User: My starting design is a 67-residue minibinder against an ECF-subfamily RNA polymerase sigma-24 subunit from Cellulomonadaceae. How does it sit?

Target: MLPRTEPADDPTDDRPTPDGREADGRAADGPTGERPVPARAASREDEPDDERPAAPPVEHDSTWFTAVVRAHQRDLHRYLVRRAPGEADDLTADVLTIAWRRRDDVPDGAELPWLYRTAGFVLANHRRKGRPIPVERVPEEIDDDDPALRAVHDERVREALGALSPRDRQIVLLNAWEGLTGQALAEVLGIGRGGADAALSRARARLAAAWGESA

Starting design: SREEAEELIAEFEEEIAAAEADGDSDLMRELWEDFLAELKELAYDDLQLVYIYLGYWIQYVAFHGSQ

In silico complex, binder last:
Amino acid sequence: MLPRTEPADDPTDDRPTPDGREADGRAADGPTGERPVPARAASREDEPDDERPAAPPVEHDSTWFTAVVRAHQRDLHRYLVRRAPGEADDLTADVLTIAWRRRDDVPDGAELPWLYRTAGFVLANHRRKGRPIPVERVPEEIDDDDPALRAVHDERVREALGALSPRDRQIVLLNAWEGLTGQALAEVLGIGRGGADAALSRARARLAAAWGESA
Amino acid sequence: SREEAEELIAEFEEEIAAAEADGDSDLMRELWEDFLAELKELAYDDLQLVYIYLGYWIQYVAFHGSQ
């Protein structure tokens, strides 16, 4: 694990050879990365006169990075435990190393979705090197034999998830486990908000159909 | 803990049955959403509970509409 206090405050100037290929429009419309935290702006017209001072730019230095790690490391680690349980510590460190290197690309207010997306790439690369264990299928290593928790439930879950395409399975699990919808889901999938809403709706409908057929 | 999850499930099943008997669909939806949120929290560090949570989550999605 990599909850290091600070990465030495060494700003590798890893940009901006324009991230040409893969960074098209990423974060750029950060409508989300901003602090439209509803708590304060809740669309109040009288706010504009007494509006808060213009937000200062958040510098993504080592203090910022430490705050990101402190705020999100557990969620990131759990994401990886659910998808690659034996590798989660190492993969968490890999993701956080990338977050430091690309810190200028991380949108304010959408740090966790950005970390989840990066974790998806790290998982894909890791899977290419070894035999992946798809967490989208219920593991068979231990059947829960607790009667109150319903072992039949696990088998039906496994069958329903196994009937989905890998993409649909990814989407429903991001929704079920990580709670992502809307803009946060769009950020992780690398598509627009409307595309993400539609993809989630379709994936859930397909899951519901698969669940009913396994009855 | 798993014992906490078992207690939560038992309470939920009792409460949802009572709400269903009363035909109170708003209460049923509230009970489901609260139950899923609490079970998800208990499953945060327990992979077996993650799969049990997923089963209830799928049931809710399939039969009671999406969140």

Reply: All structures and outcomes here are computed predictions, untested by experiment. The binder's third helix supplies most of the interface. Its V50, Y53 and L54 gather around target W177, while its W57 and I58 lie against a largely nonpolar patch that includes target A176, L207 and W211. From the second helix, binder K40 reaches target W177, and binder Y44 meets target R74 and R78.

User: The start is the running best for the first step. If it acquires Y56D, which way does binding move?

Reply: Binder Y56, in the third helix, only grazes target H153. Predicted binding moves sharply downward, and no reliable pose emerges. So light a contact doesn't explain the loss, though aspartate's poor fit to helices may contribute.

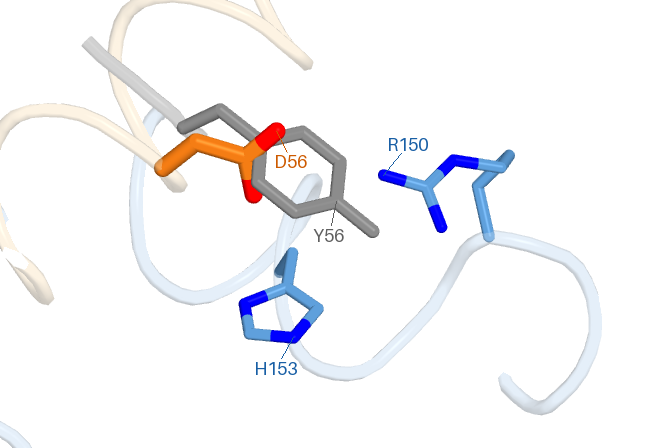
Y56D, with the old side chain gray, the new one orange, and target R150 and H153 blue. Throughout, dashed lines are the polar contacts of just the one model drawn; the description keeps to bonds found in a majority of the models.

User: What does I58M do to binding?

Reply: Binder I58 rests against target V157, L207 and W211. The edit is predicted to impair binding. The pose shifts, and methionine keeps the latter two contacts but loses V157, suggesting that a flexible chain fills this patch less well.

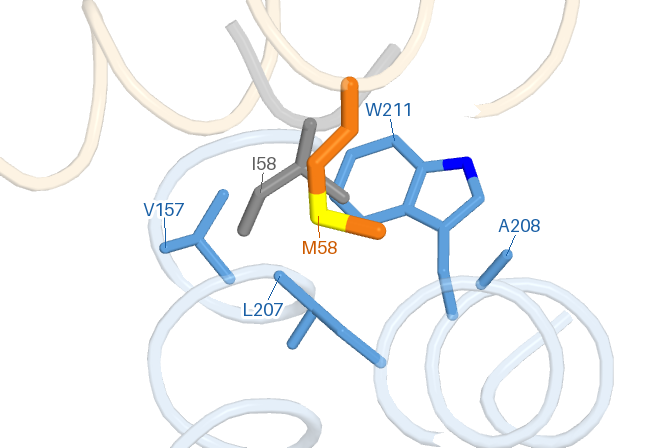
I58M beside target V157, L207, A208 and W211.

User: Predict the consequence of G55L for target engagement.

Reply: Binder G55, midway along the third helix, brushes target H153, V157 and W211. Expect much weaker engagement. There is no dependable pose to inspect, but leucine may be too large for the space.

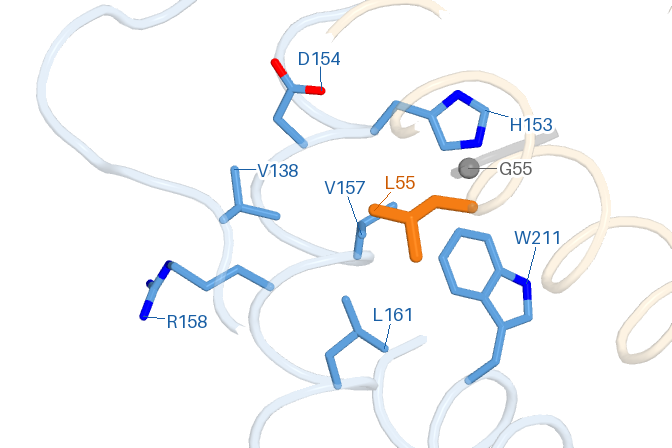
G55L laid onto the earlier pose, near target H153, V157 and W211.

User: Would Y44I bind more weakly than the running best, or more strongly?

Reply: Binder Y44 lies against target R74 and R78. The prediction is stronger binding, so this becomes the running best. Isoleucine keeps only R78. In the shifted pose, binder K40 gains a hydrogen bond to the backbone of target A176, while binder Y51 leaves target V138. A smaller side chain may let the second helix settle better.

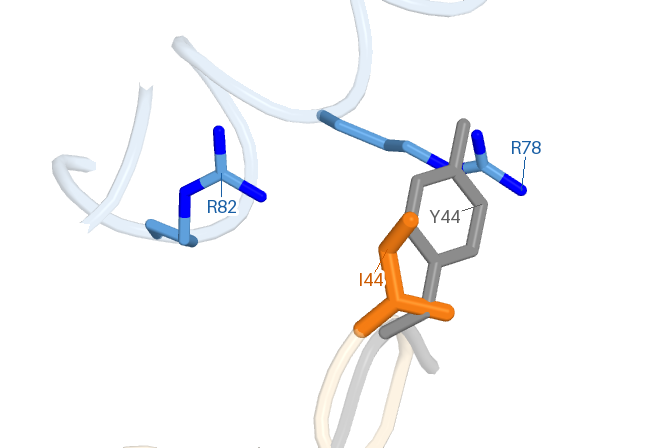
Y44I near target R78 and R82, with the old binder laid onto the new pose.

User: If Q59P goes in, what happens to binding?

Reply: Binder Q59 makes slight contact with target W211. Modelled binding decreases steeply, leaving no trustworthy pose. Proline lacks a backbone amide hydrogen and probably disrupts the third helix.

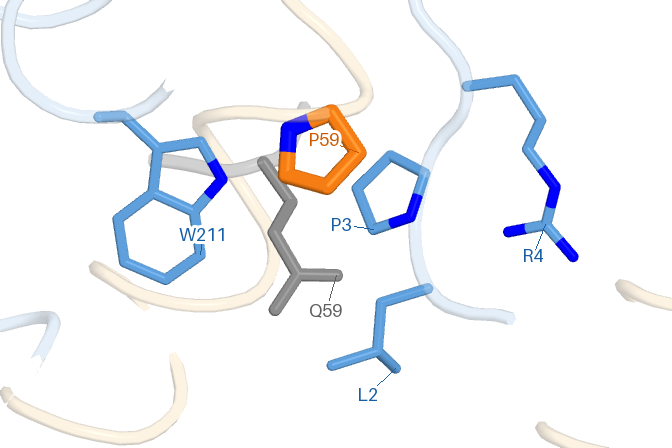
Q59P laid onto the earlier pose, with target L2, P3, R4 and W211.

User: Does V61E hurt or help?

Reply: Binder V61, late in the third helix, leans on target R204. The edit hurts predicted binding badly. Glutamate forms a salt bridge and a backbone hydrogen bond with that arginine, and binder D45 pairs with target R74. However, the pose shifts and binder W57 loses target V172 and N175. The lost packing may outweigh the new charge pairs.

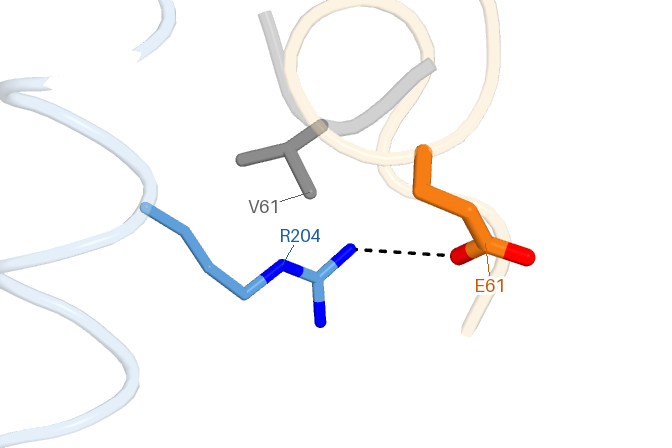
V61E beside target R204.

User: Suppose the running best acquires V50S. Where does binding go?

Reply: Binder V50 sits against target W177. Computed binding goes upward, and V50S is carried forward with Y44I. Position 50 now makes a backbone hydrogen bond with that tryptophan, and binder L54 gains contact with target V157 as the pose shifts. Serine's small size may permit this seating.

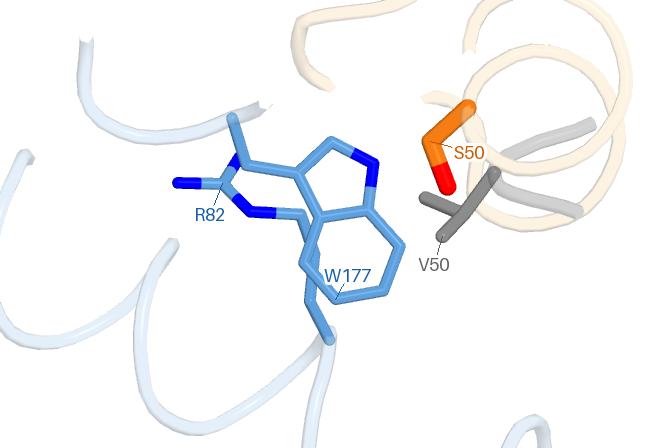
V50S with target R82 and W177.

User: Explain what Y56E does.

Reply: Binder Y56 now rests on target H153. The edit leaves predicted binding about unchanged, so it isn't kept. Glutamate finds no lasting partner, while binder A62 gains target W211. The ring seems dispensable here. Glutamate suits helices better than aspartate, which may explain the contrast with Y56D, although the surrounding design also differs.

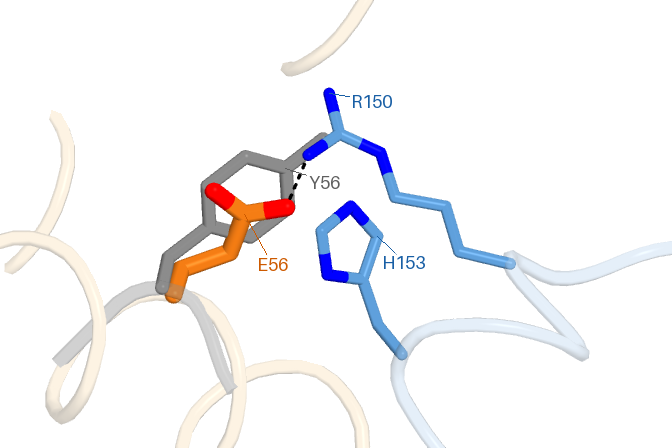
Y56E with target R150 and H153.

User: What follows for engagement from G55V?

Reply: Binder G55 still skims target H153, V157 and W211. Expect no real change. Valine touches target V157, but binder L54 loses that contact and binder Y51 loses target P139. Binder E6, in the first helix, also leaves the like-charged target D146. These effects may cancel, with valine perhaps fitting where the longer leucine did not.

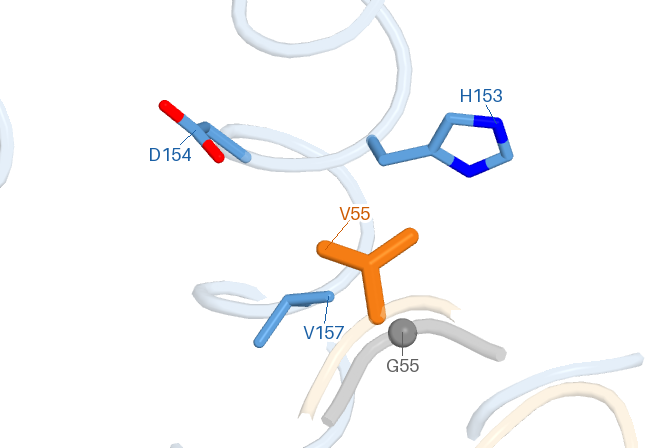
G55V beside target H153, D154 and V157.

User: Would D45Y bind more weakly or more strongly?

Reply: Binder D45, in the loop before the third helix, forms a salt bridge with target R78. Weaker binding is predicted. Tyrosine reaches target V81 instead, which apparently doesn't repay the lost charge pair.

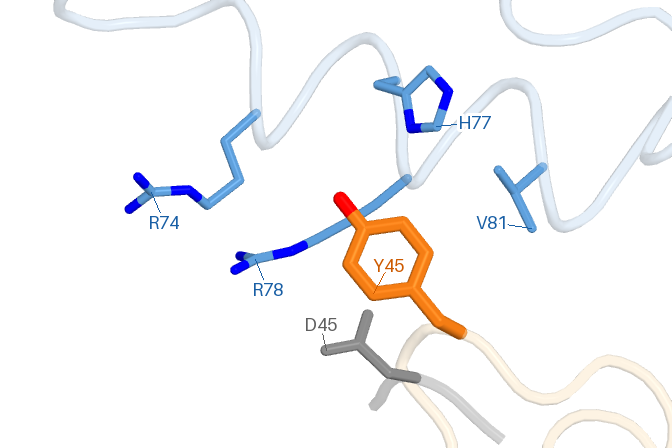
D45Y among target R74, H77, R78 and V81.

User: What happens if the next step introduces Y51T?

Reply: Binder Y51, in the third helix, contacts target V138, P139 and W177. Modelled binding roughly stays put. Threonine only grazes target H153 and D154, so the ring's contacts appear not to be essential.

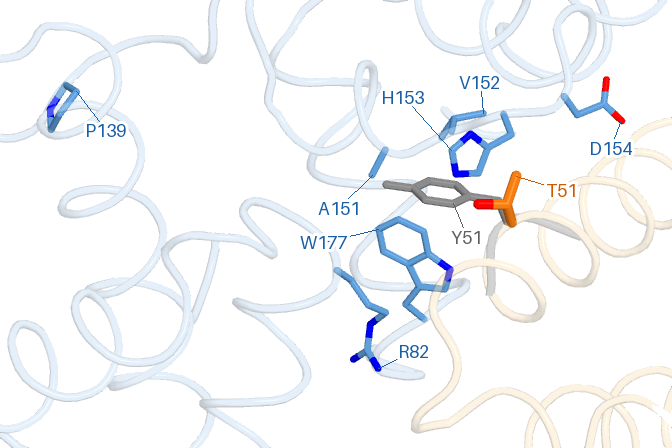
Y51T with target P139, H153, D154 and W177.

User: Say whether I58F hurts or helps.

Reply: Binder I58 still meets target V157, L207 and W211. The prediction is neither, so isoleucine stays. Phenylalanine keeps those partners and adds target A160, L161 and V172. Binder Q48 also gains target I142, and binder A62 gains target W211. The patch seems to have room for a ring, but extra contact brings no clear benefit.

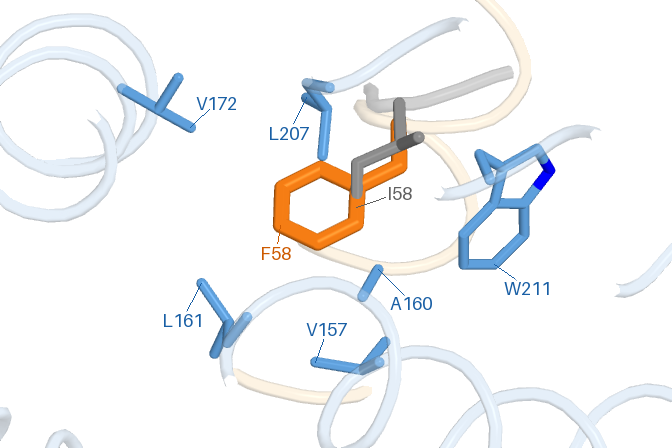
I58F among target V157, A160, L161, V172, L207 and W211.

User: If the running best takes on S50Y, which way does binding move?

Reply: Binder S50 has its backbone hydrogen bond with target W177. Predicted binding moves far downward. Tyrosine lies against target R82 and W177 and hydrogen-bonds to the latter's backbone, but the pose shifts. Binder Y51 and L54 lose target P139 and V157 respectively, though binder I58 gains target L161. Bulk here probably unseats the helix, consistent with serine outperforming valine.

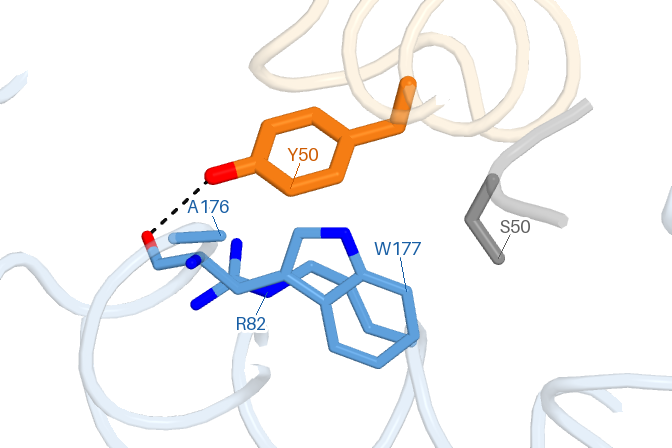
S50Y beside target R82, A176 and W177.

User: What does L54T do to binding?

Reply: Binder L54 nestles among target V157, L173 and W177. The edit is expected to impair binding severely. Threonine hydrogen-bonds to W177 but gives up leucine's packing, and the shifted pose moves binder Y51 from target P139 to A151 and V152. This pocket likely needs a larger, nonpolar side chain.

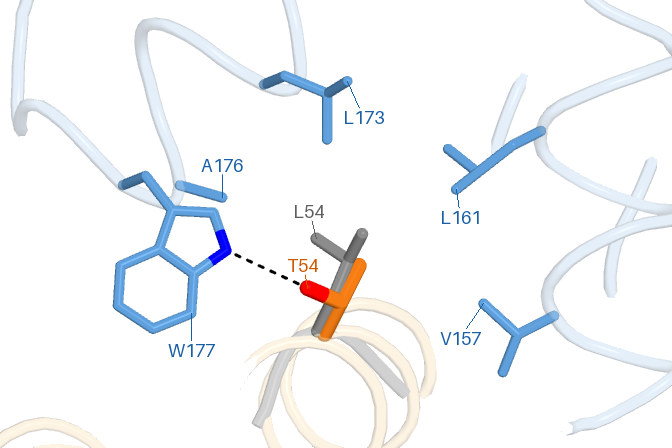
L54T among target V157, L173 and W177.

User: Predict how W57F affects engagement.

Reply: Binder W57 covers target V172, N175, A176 and L207. Computed engagement is about the same, and tryptophan stays. Phenylalanine retains only A176, while binder Q48 gains target I142. A smaller aromatic ring may suffice.

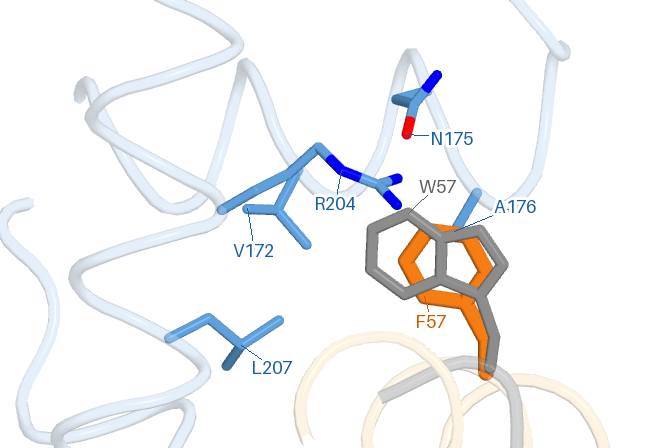
W57F with target V172, N175, A176 and L207.

User: Is Y51M weaker than the running best, or stronger?

Reply: Binder Y51 still touches target V138, P139 and W177. Predicted binding is much weaker. The binder adopts a different pose, with methionine against target V157, L161, V172, A176 and L207 and a backbone hydrogen bond to W177. Methionine may favor a competing arrangement, occupying the patch that binder W57 and I58 otherwise use.

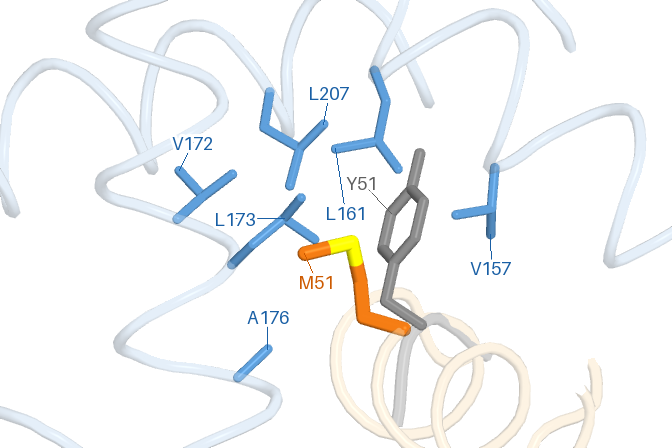
Y51M near target V157, L161, V172, A176 and L207, with the old binder laid onto the new pose.

User: And what happens with Y51L?

Reply: This replaces the same tyrosine against target V138, P139 and W177. Modelled binding holds about level, and tyrosine stays. Leucine keeps only W177. As with threonine, the ring looks optional, so its loss alone can't explain the methionine result.

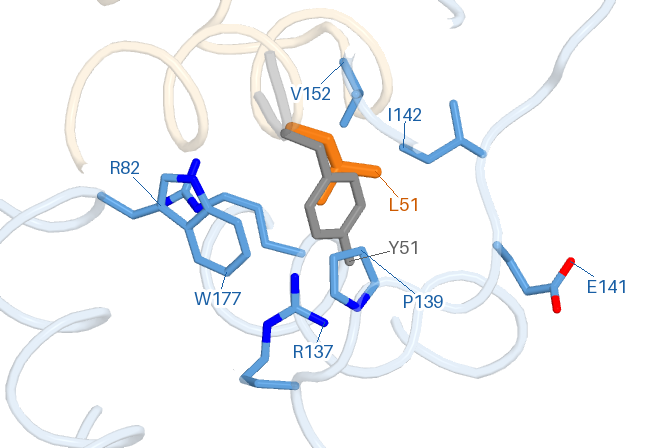
Y51L with target R82, P139 and W177.

User: Does H64E hurt or help?

Reply: Binder H64, at the end of the third helix, has no consistent target partner. The edit helps predicted binding and joins the running best. Glutamate forms a salt bridge with target R204. Binder L47, I58 and A62 gain target V81, L161 and W211 respectively, while binder L54 loses target V157. Unlike V61E, this pairs with the arginine while keeping the valine against it, which may be why it pays off.

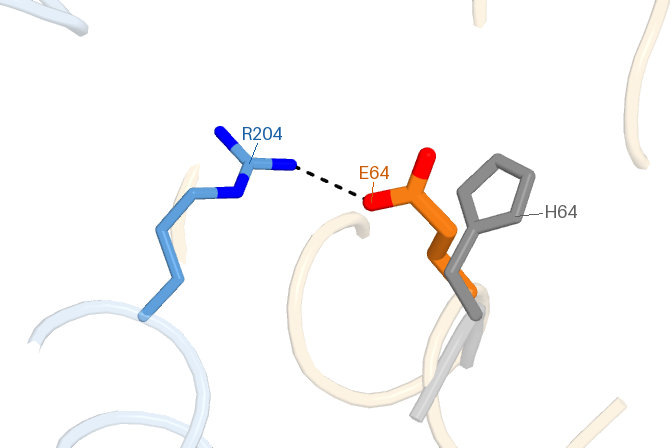
H64E beside target R204.

User: Which design is best overall?

Reply: The one carrying Y44I, V50S and H64E. Its predicted binding is far better than the start's, and its interface is confidently modelled.

Final design: SREEAEELIAEFEEEIAAAEADGDSDLMRELWEDFLAELKELAIDDLQLSYIYLGYWIQYVAFEGSQ

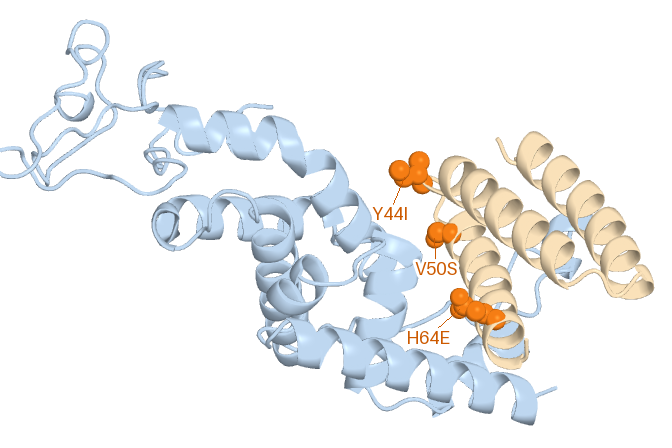
The final complex, with the target pale blue, the binder pale orange, and side chains that differ from the start as orange spheres.

User: What does this target want from a binder?

Reply: The predictions favor an unbroken helix presenting nonpolar side chains to target L173, W177, L207 and W211. On the binder, that means leucine at 54, an aromatic at 57, isoleucine or phenylalanine at 58, and valine nearby at 61. They also favor compact residues, isoleucine at 44 and serine at 50, while binder K40 and Y53 hydrogen-bond to the target backbone at A176. Acidic residues suit the edges, where binder D45 pairs with target R74 and R78, and binder E64 with target R204.

Binder position 51 tolerates tyrosine, threonine or leucine, and 55 glycine or valine. The predictions disfavor tyrosine at 45 or 50, methionine at 51 or 58, threonine at 54, leucine at 55, aspartate at 56, proline at 59, and a salt bridge at 61 that comes at the expense of packing.